# Shaping a nanobody against a sheet face of PaaD

The surface covered by this nanobody was a stretch of β-sheet, flanked by a loop and a helix, on the phenylacetic acid degradation protein PaaD from Actinomycetota. Small and nonpolar side chains lay there among several acidic residues and an arginine.

Target sequence: MTRTPEDVSAAMHARDDVAHVLGIEIGDVAVDEATVRMTVTKAMTNGLDVCHGGLIFTLADTAMAHASNSNDARSFSTTASIEWVQAATVGDELVATCRATARRGRNTVYDIEVRRGTDEVLIALLRGQTLTVGGAVAI

Starting nanobody sequence: QLQLVESGGGLVQAGGSMRLSCAASGSISLFRMGWHRQAPGKQRELVAAIYRSSTEYDDSVKGRFTISRDNTKNTVYLQMNSLKVEDTAVYYCARYFSKISSKGDYWGQGTQVTVSS

Predicted complex (target, then binder):
Amino acid sequence: MTRTPEDVSAAMHARDDVAHVLGIEIGDVAVDEATVRMTVTKAMTNGLDVCHGGLIFTLADTAMAHASNSNDARSFSTTASIEWVQAATVGDELVATCRATARRGRNTVYDIEVRRGTDEVLIALLRGQTLTVGGAVAI
Amino acid sequence: QLQLVESGGGLVQAGGSMRLSCAASGSISLFRMGWHRQAPGKQRELVAAIYRSSTEYDDSVKGRFTISRDNTKNTVYLQMNSLKVEDTAVYYCARYFSKISSKGDYWGQGTQVTVSS
Repeated sequence: MTRTPEDVSAAMHARDDVAHVLGIEIGDVAVDEATVRMTVTKAMTNGLDVCHGGLIFTLADTAMAHASNSNDARSFSTTASIEWVQAATVGDELVATCRATARRGRNTVYDIEVRRGTDEVLIALLRGQTLTVGGAVAI
Repeated sequence: QLQLVESGGGLVQAGGSMRLSCAASGSISLFRMGWHRQAPGKQRELVAAIYRSSTEYDDSVKGRFTISRDNTKNTVYLQMNSLKVEDTAVYYCARYFSKISSKGDYWGQGTQVTVSS
């Protein structure tokens, strides 16, 4: 029997040291869907005093990891493309929402939107692809 | 910090109707929103929740209460019809990030609803 999306997501998150360092929280998850959030801290800022773009990518990638493994079938990221649309600043609550948009065989394409929670301003768009390799998520 | 302010409570006769409002200081569209109530001597309990197009209701209020939202006004509503004395409680608006955690991350101060027989 496969685990529910929530059980898989909890198991993955429990061992995700990066997510814990960044304060990433896992929201609702379902097959091919996940929402995660992170509040921008001073430690996350770059030399221009805005949230480091790589950390915005990490938030979006975390959403994709939870969405793509949600059916308890092990999946790995293969490609990603990100558009950073607007800077985020200290105190911004960032919400990444992931949904599958296309599937062909074991390849699935996801769209991830990163928005500021208070006003829904678009911060970034990520399109990624995963490959499902089989077997249960090994956690 | 998101602020949530409930309004619309008061005294109503059994069988009557009442509409509660919860005004948020910022966008609520990306979050699950809900109403809880706490009757005297009881634990706070979920009454209704809304996320995107999905709604959820406690069995004791199904068919009588309707949760809705207006994202342009950052407001959540609870329409309460066919009120019963056991609906008497303080009603709280809450924002949730995850339904896995049944605890809200922001709460209003509450509005009293009293249903008289």

All structures and binding outcomes here were computational predictions, not measurements. Residues are numbered sequentially along each chain, not by an antibody scheme. Each variant was built on and compared with the current lead, the best design up to that point.

## CDR1 and the middle of CDR3

The first variant, Ser29Phe/Ile100Thr, replaced a CDR1 serine that hydrogen-bonded to target Glu120 and a CDR3 isoleucine that rested against target Glu6. Predicted affinity was far lower. No reliable binding pose emerged, so contacts could not explain the drop, although phenylalanine lacks serine's hydrogen-bonding hydroxyl.

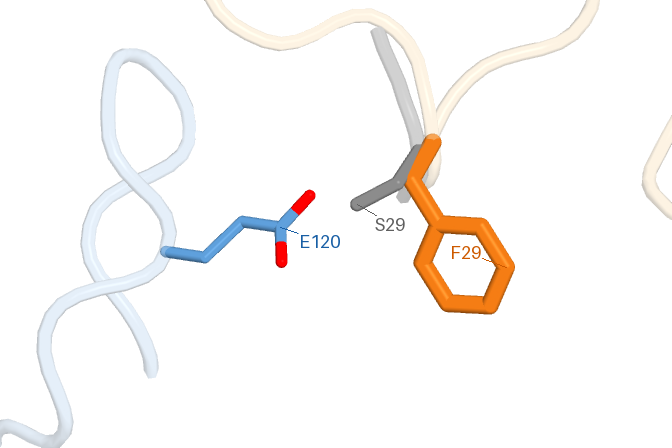
Ser29Phe beside target Glu120, with the old side chain in gray, the new one in orange and the target in blue. The close-ups each come from a single predicted structure, whose polar contacts are dashed; the text follows the consensus of the predictions, so the two can differ.

Gly26His/Ser102Gly changed a CDR1 glycine that grazed target Thr118 and a CDR3 serine with no stable target contact. The pair was expected to enhance affinity and became the current lead. His26 packed against Thr118 while Gly102 stayed unengaged, so the added contact was a plausible, though unisolated, cause.

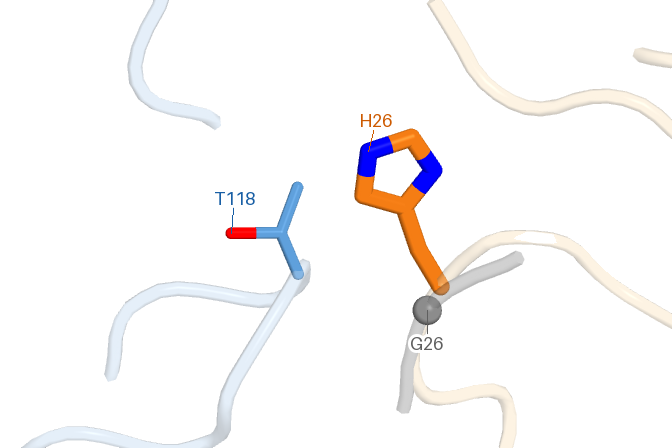
Gly26His beside target Thr118.

Next came Arg32Asn/Ile100Thr. Arg32 in CDR1 had initially formed a salt bridge with target Asp28 but held no lasting contact in the current lead, while Ile100 still met target Glu6. Predicted affinity was higher, and both substitutions were kept. Asn32 hydrogen-bonded to Asp28, suggesting that a short polar group suited this spot, while Thr100 only brushed Glu6. Binder Ser29 and Phe97 gained packing against target Glu120 and Val95, respectively, and binder Tyr51 lost its contact with Asp28.

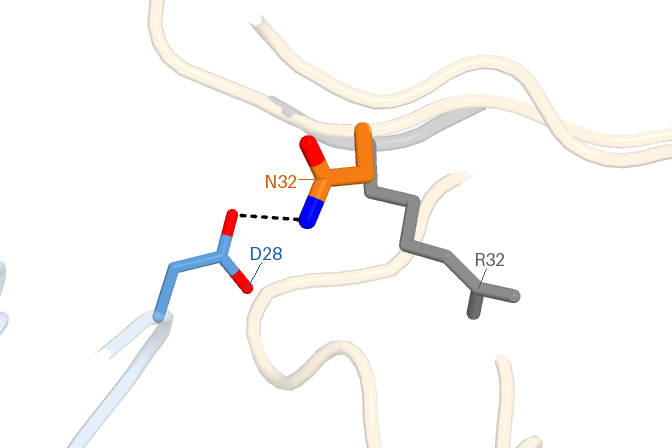
Arg32Asn beside target Asp28.

## The sheet face and the neighboring loop

Ser29His/Phe97Trp altered the serine bonded to target Glu120 and a CDR3 ring lying across target Glu25, Ile26, Gly27, Thr35, Val36, Arg37 and Val95. Predicted affinity was essentially unchanged, and the current lead stayed. His29 preserved the serine's interactions, and Trp97 covered much the same patch while hydrogen-bonding to the backbone of Glu25 and Ile26. Either those bonds added little or the substitutions offset each other.

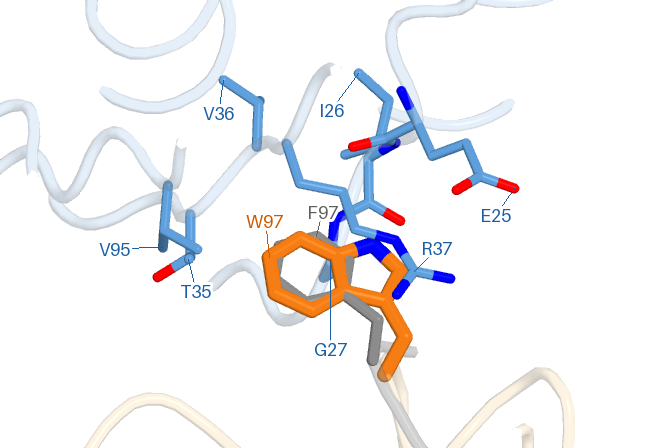
Phe97Trp against target Glu25 to Gly27, Thr35 to Arg37 and Val95.

Phe97Pro/Asp105Pro replaced the same ring and a CDR3 aspartate salt-bridged to target Arg37. This was expected to reduce affinity sharply. The binder could not be placed with confidence; two prolines may have distorted CDR3, besides removing the ring and the charge.

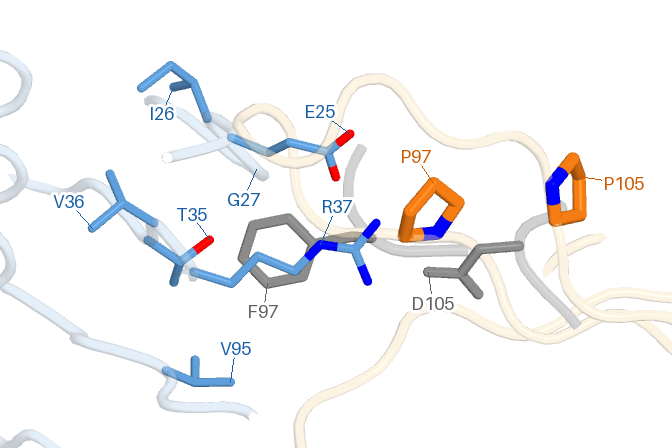
Phe97Pro/Asp105Pro laid onto the earlier design's pose, near target Glu25 to Gly27, Thr35 to Arg37 and Val95.

In Ser29Asn/Leu30His, both original CDR1 residues touched target Glu120, and the leucine also lay against target Val95. Predicted affinity was much lower. Asn29 scarcely reached Glu120, although His30 bonded to it and contacted target Val95 and Thr97. Binder Phe31 and Phe97 both lost Val95, and Phe31 also lost target Gly117, suggesting that the polar pair disturbed a nonpolar cluster.

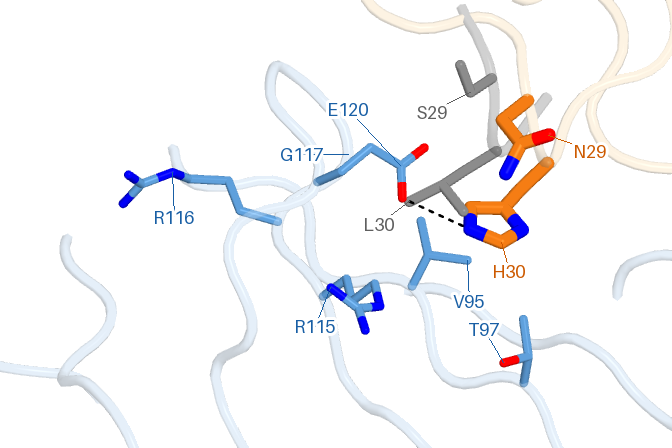
Ser29Asn/Leu30His among target Val95, Thr97, Gly117 and Glu120.

Ser27Ile/Phe97Ser exchanged the sheet-covering ring and a CDR1 serine that hydrogen-bonded to target Glu120 and, backbone to backbone, to target Thr118. A large reduction in affinity was predicted, with no dependable pose to inspect. Losing either the hydroxyl at 27 or the broad ring at 97 could have been responsible.

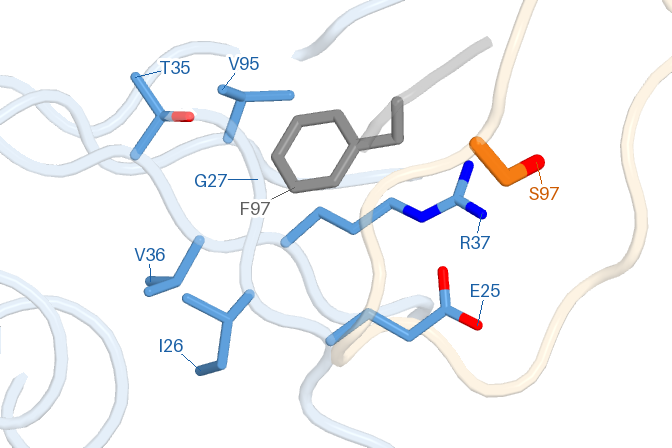
Phe97Ser laid onto the earlier design's pose, over target Glu25 to Gly27, Thr35 to Arg37 and Val95.

## Around target Arg37 and Glu93

Arg95Asn/Ser98Arg moved a positive charge along CDR3. Arg95 had formed a salt bridge with target Glu93, close to the like-charged target Arg37, and Ser98 had skimmed target Ile26 to Asp28. Predicted affinity fell steeply. Arg98 packed against Ile26 and Gly27, but Asn95 held no contact, and binder Ser29, Phe31 and Phe97 each lost some packing. The salt bridge probably outweighed the nearby repulsion.

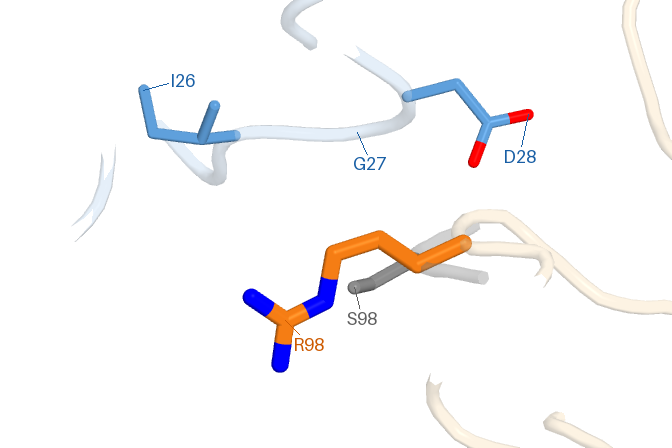
Ser98Arg beside target Ile26, Gly27 and Asp28.

His26Gln/Asp105Trp replaced the histidine on target Thr118 and the aspartate paired with target Arg37. The variant had lower predicted affinity. Gln26 still met Thr118, whereas Trp105 found no stable partner, making the lost salt bridge the likelier cause. New contacts between binder Arg52 and target Asp28 evidently did not compensate.

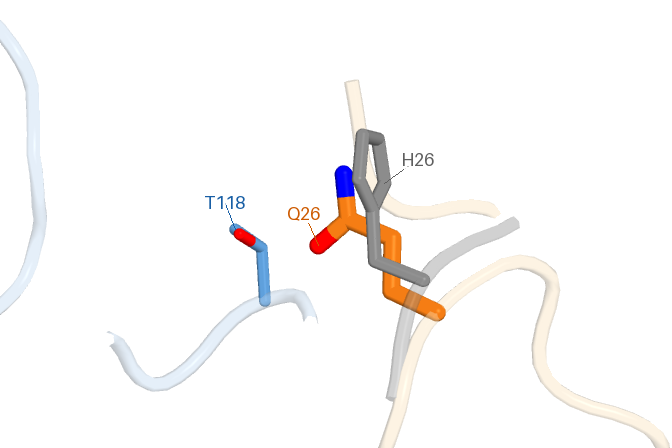
His26Gln beside target Thr118.

Phe31Asn/Phe97Ile changed two rings, one in CDR1 against target Glu93, Val95 and Gly117, the other spanning the sheet. The substitutions were expected to reduce affinity greatly. Asn31 hydrogen-bonded to target Arg37, Ile97 made only glancing contacts, and binder Asp105 lost its salt bridge. The smaller side chains seemed unable to replace broad aromatic packing.

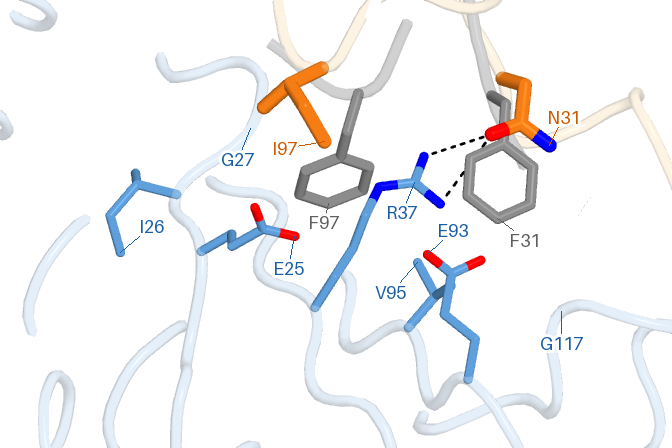
Phe31Asn/Phe97Ile with target Glu25 to Gly27, Arg37, Glu93, Val95 and Gly117.

## CDR3 along the target's strands

Tyr96Met/Phe97Trp altered a CDR3 tyrosine with no persistent target contact and the adjacent ring on the sheet. Predicted affinity rose, making this the current lead. Trp97 covered the sheet and hydrogen-bonded to the backbone of target Ile26, binder Thr100 settled against target Glu6, and Met96 remained unengaged. An indole offers both a flat face and a hydrogen-bond donor, which may suit this patch. However, tryptophan had brought no gain alongside Ser29His, so Met96 may have contributed indirectly, or His29 may have masked a benefit.

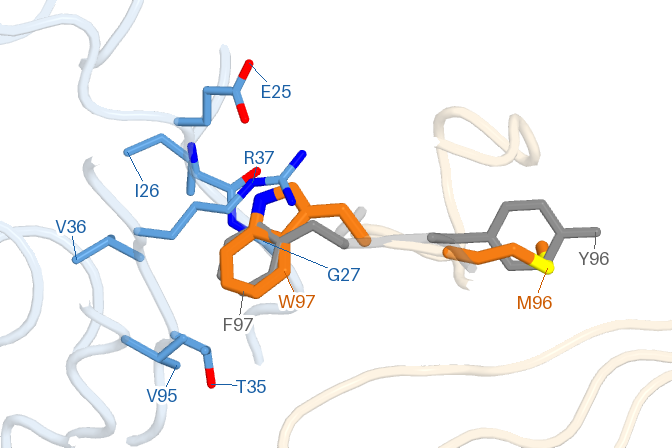
Tyr96Met/Phe97Trp with target Glu25 to Gly27, Thr35 to Arg37 and Val95.

Arg52Lys/Ser98Asn changed a CDR2 arginine that grazed target Thr97 and a serine now resting on target Gly27. Expected affinity stayed about level, and neither substitution was kept. Lys52 had no regular contact, while Asn98 retained Gly27 and bonded to the backbone of target Ile26. That bond may merely have replaced one with water.

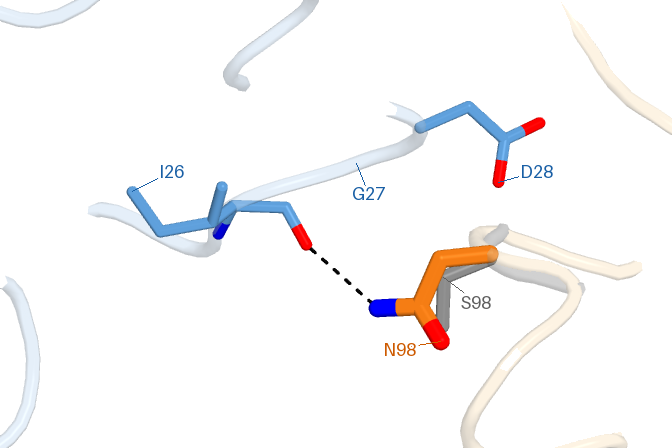
Ser98Asn beside target Ile26, Gly27 and Asp28.

Ser29Phe/Trp97Phe replaced the serine bonded to target Glu120 and the indole bonded to target Ile26. Predicted affinity was far lower. Both phenylalanines packed against the target, but both hydrogen bonds were gone. Since Phe97 had served in earlier leads and Ser29Phe had accompanied another steep drop, position 29 probably bore part of the cost.

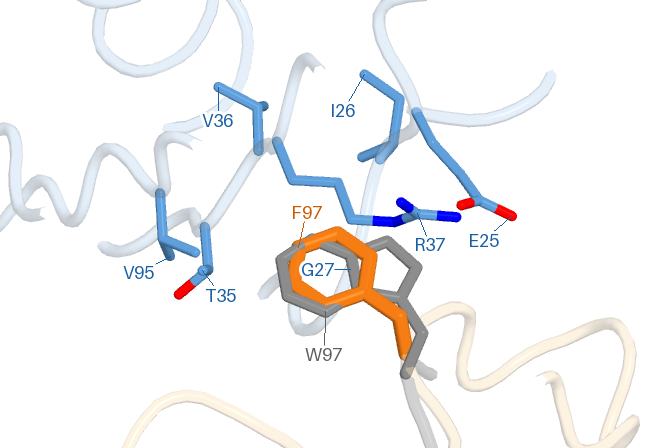
Trp97Phe against target Glu25 to Gly27, Thr35 to Arg37 and Val95.

Arg52Lys/Arg95Leu exchanged the arginine near target Thr97 and the one paired with target Glu93. The pair was expected to reduce affinity severely. Neither new residue held a target contact. Because Arg52Lys had appeared in a neutral variant, the lost Glu93 salt bridge was the more likely cause.

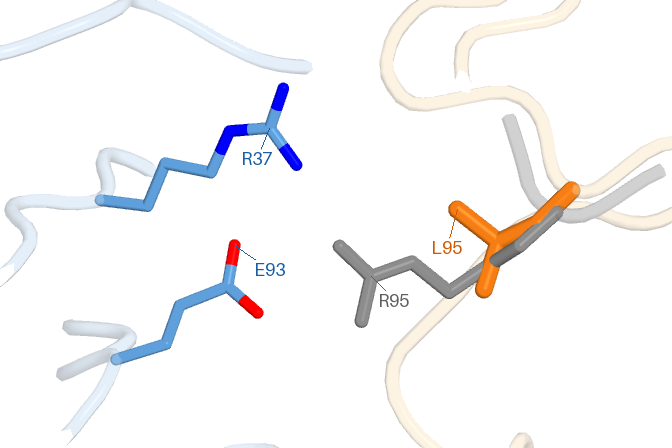
Arg95Leu near target Arg37 and Glu93.

Trp97Val/Thr100Ala replaced the indole on the sheet and the threonine against target Glu6. Predicted affinity was much lower. Ala100 still touched Glu6, but Val97 packed only against target Glu25, with a backbone hydrogen bond to target Arg37, and binder Asp105 lost its salt bridge. Valine was probably too small to span the patch.

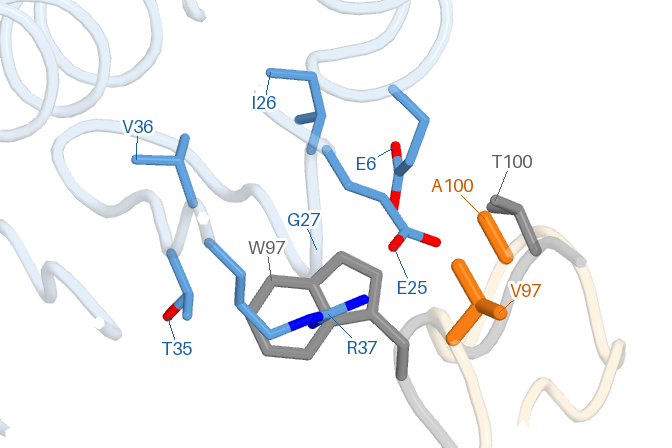
Trp97Val/Thr100Ala with target Glu6, Glu25 to Gly27 and Thr35 to Arg37.

## The whole interface

The best design carried Gly26His/Arg32Asn/Tyr96Met/Phe97Trp/Ile100Thr/Ser102Gly. Its interface was confidently modelled, and its predicted affinity was far higher than that of the starting nanobody.

Final sequence: QLQLVESGGGLVQAGGSMRLSCAASHSISLFNMGWHRQAPGKQRELVAAIYRSSTEYDDSVKGRFTISRDNTKNTVYLQMNSLKVEDTAVYYCARMWSKTSGKGDYWGQGTQVTVSS

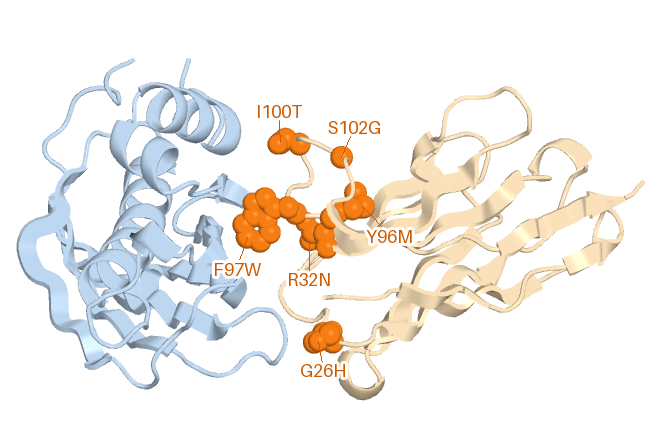
The final complex, with the target in pale blue, the binder in pale orange and side chains that differ from the start as orange spheres.

Because substitutions came in pairs, preferences at single positions remained inferences. The predictions favored a large aromatic at binder position 97, with tryptophan beside Met96 in the best combination, and salt bridges from binder Arg95 and Asp105 to target Glu93 and Arg37. In CDR1 they favored nonpolar Leu30 and Phe31 around target Val95, hydrogen-bond donors at 27 and 29 that reached target Glu120, a side chain at 26 against target Thr118, and a short polar residue at 32 facing target Asp28. They disfavored variants that put proline or a smaller nonaromatic residue at 97, made 30 or 31 polar, placed phenylalanine or asparagine at 29, or gave up either salt bridge.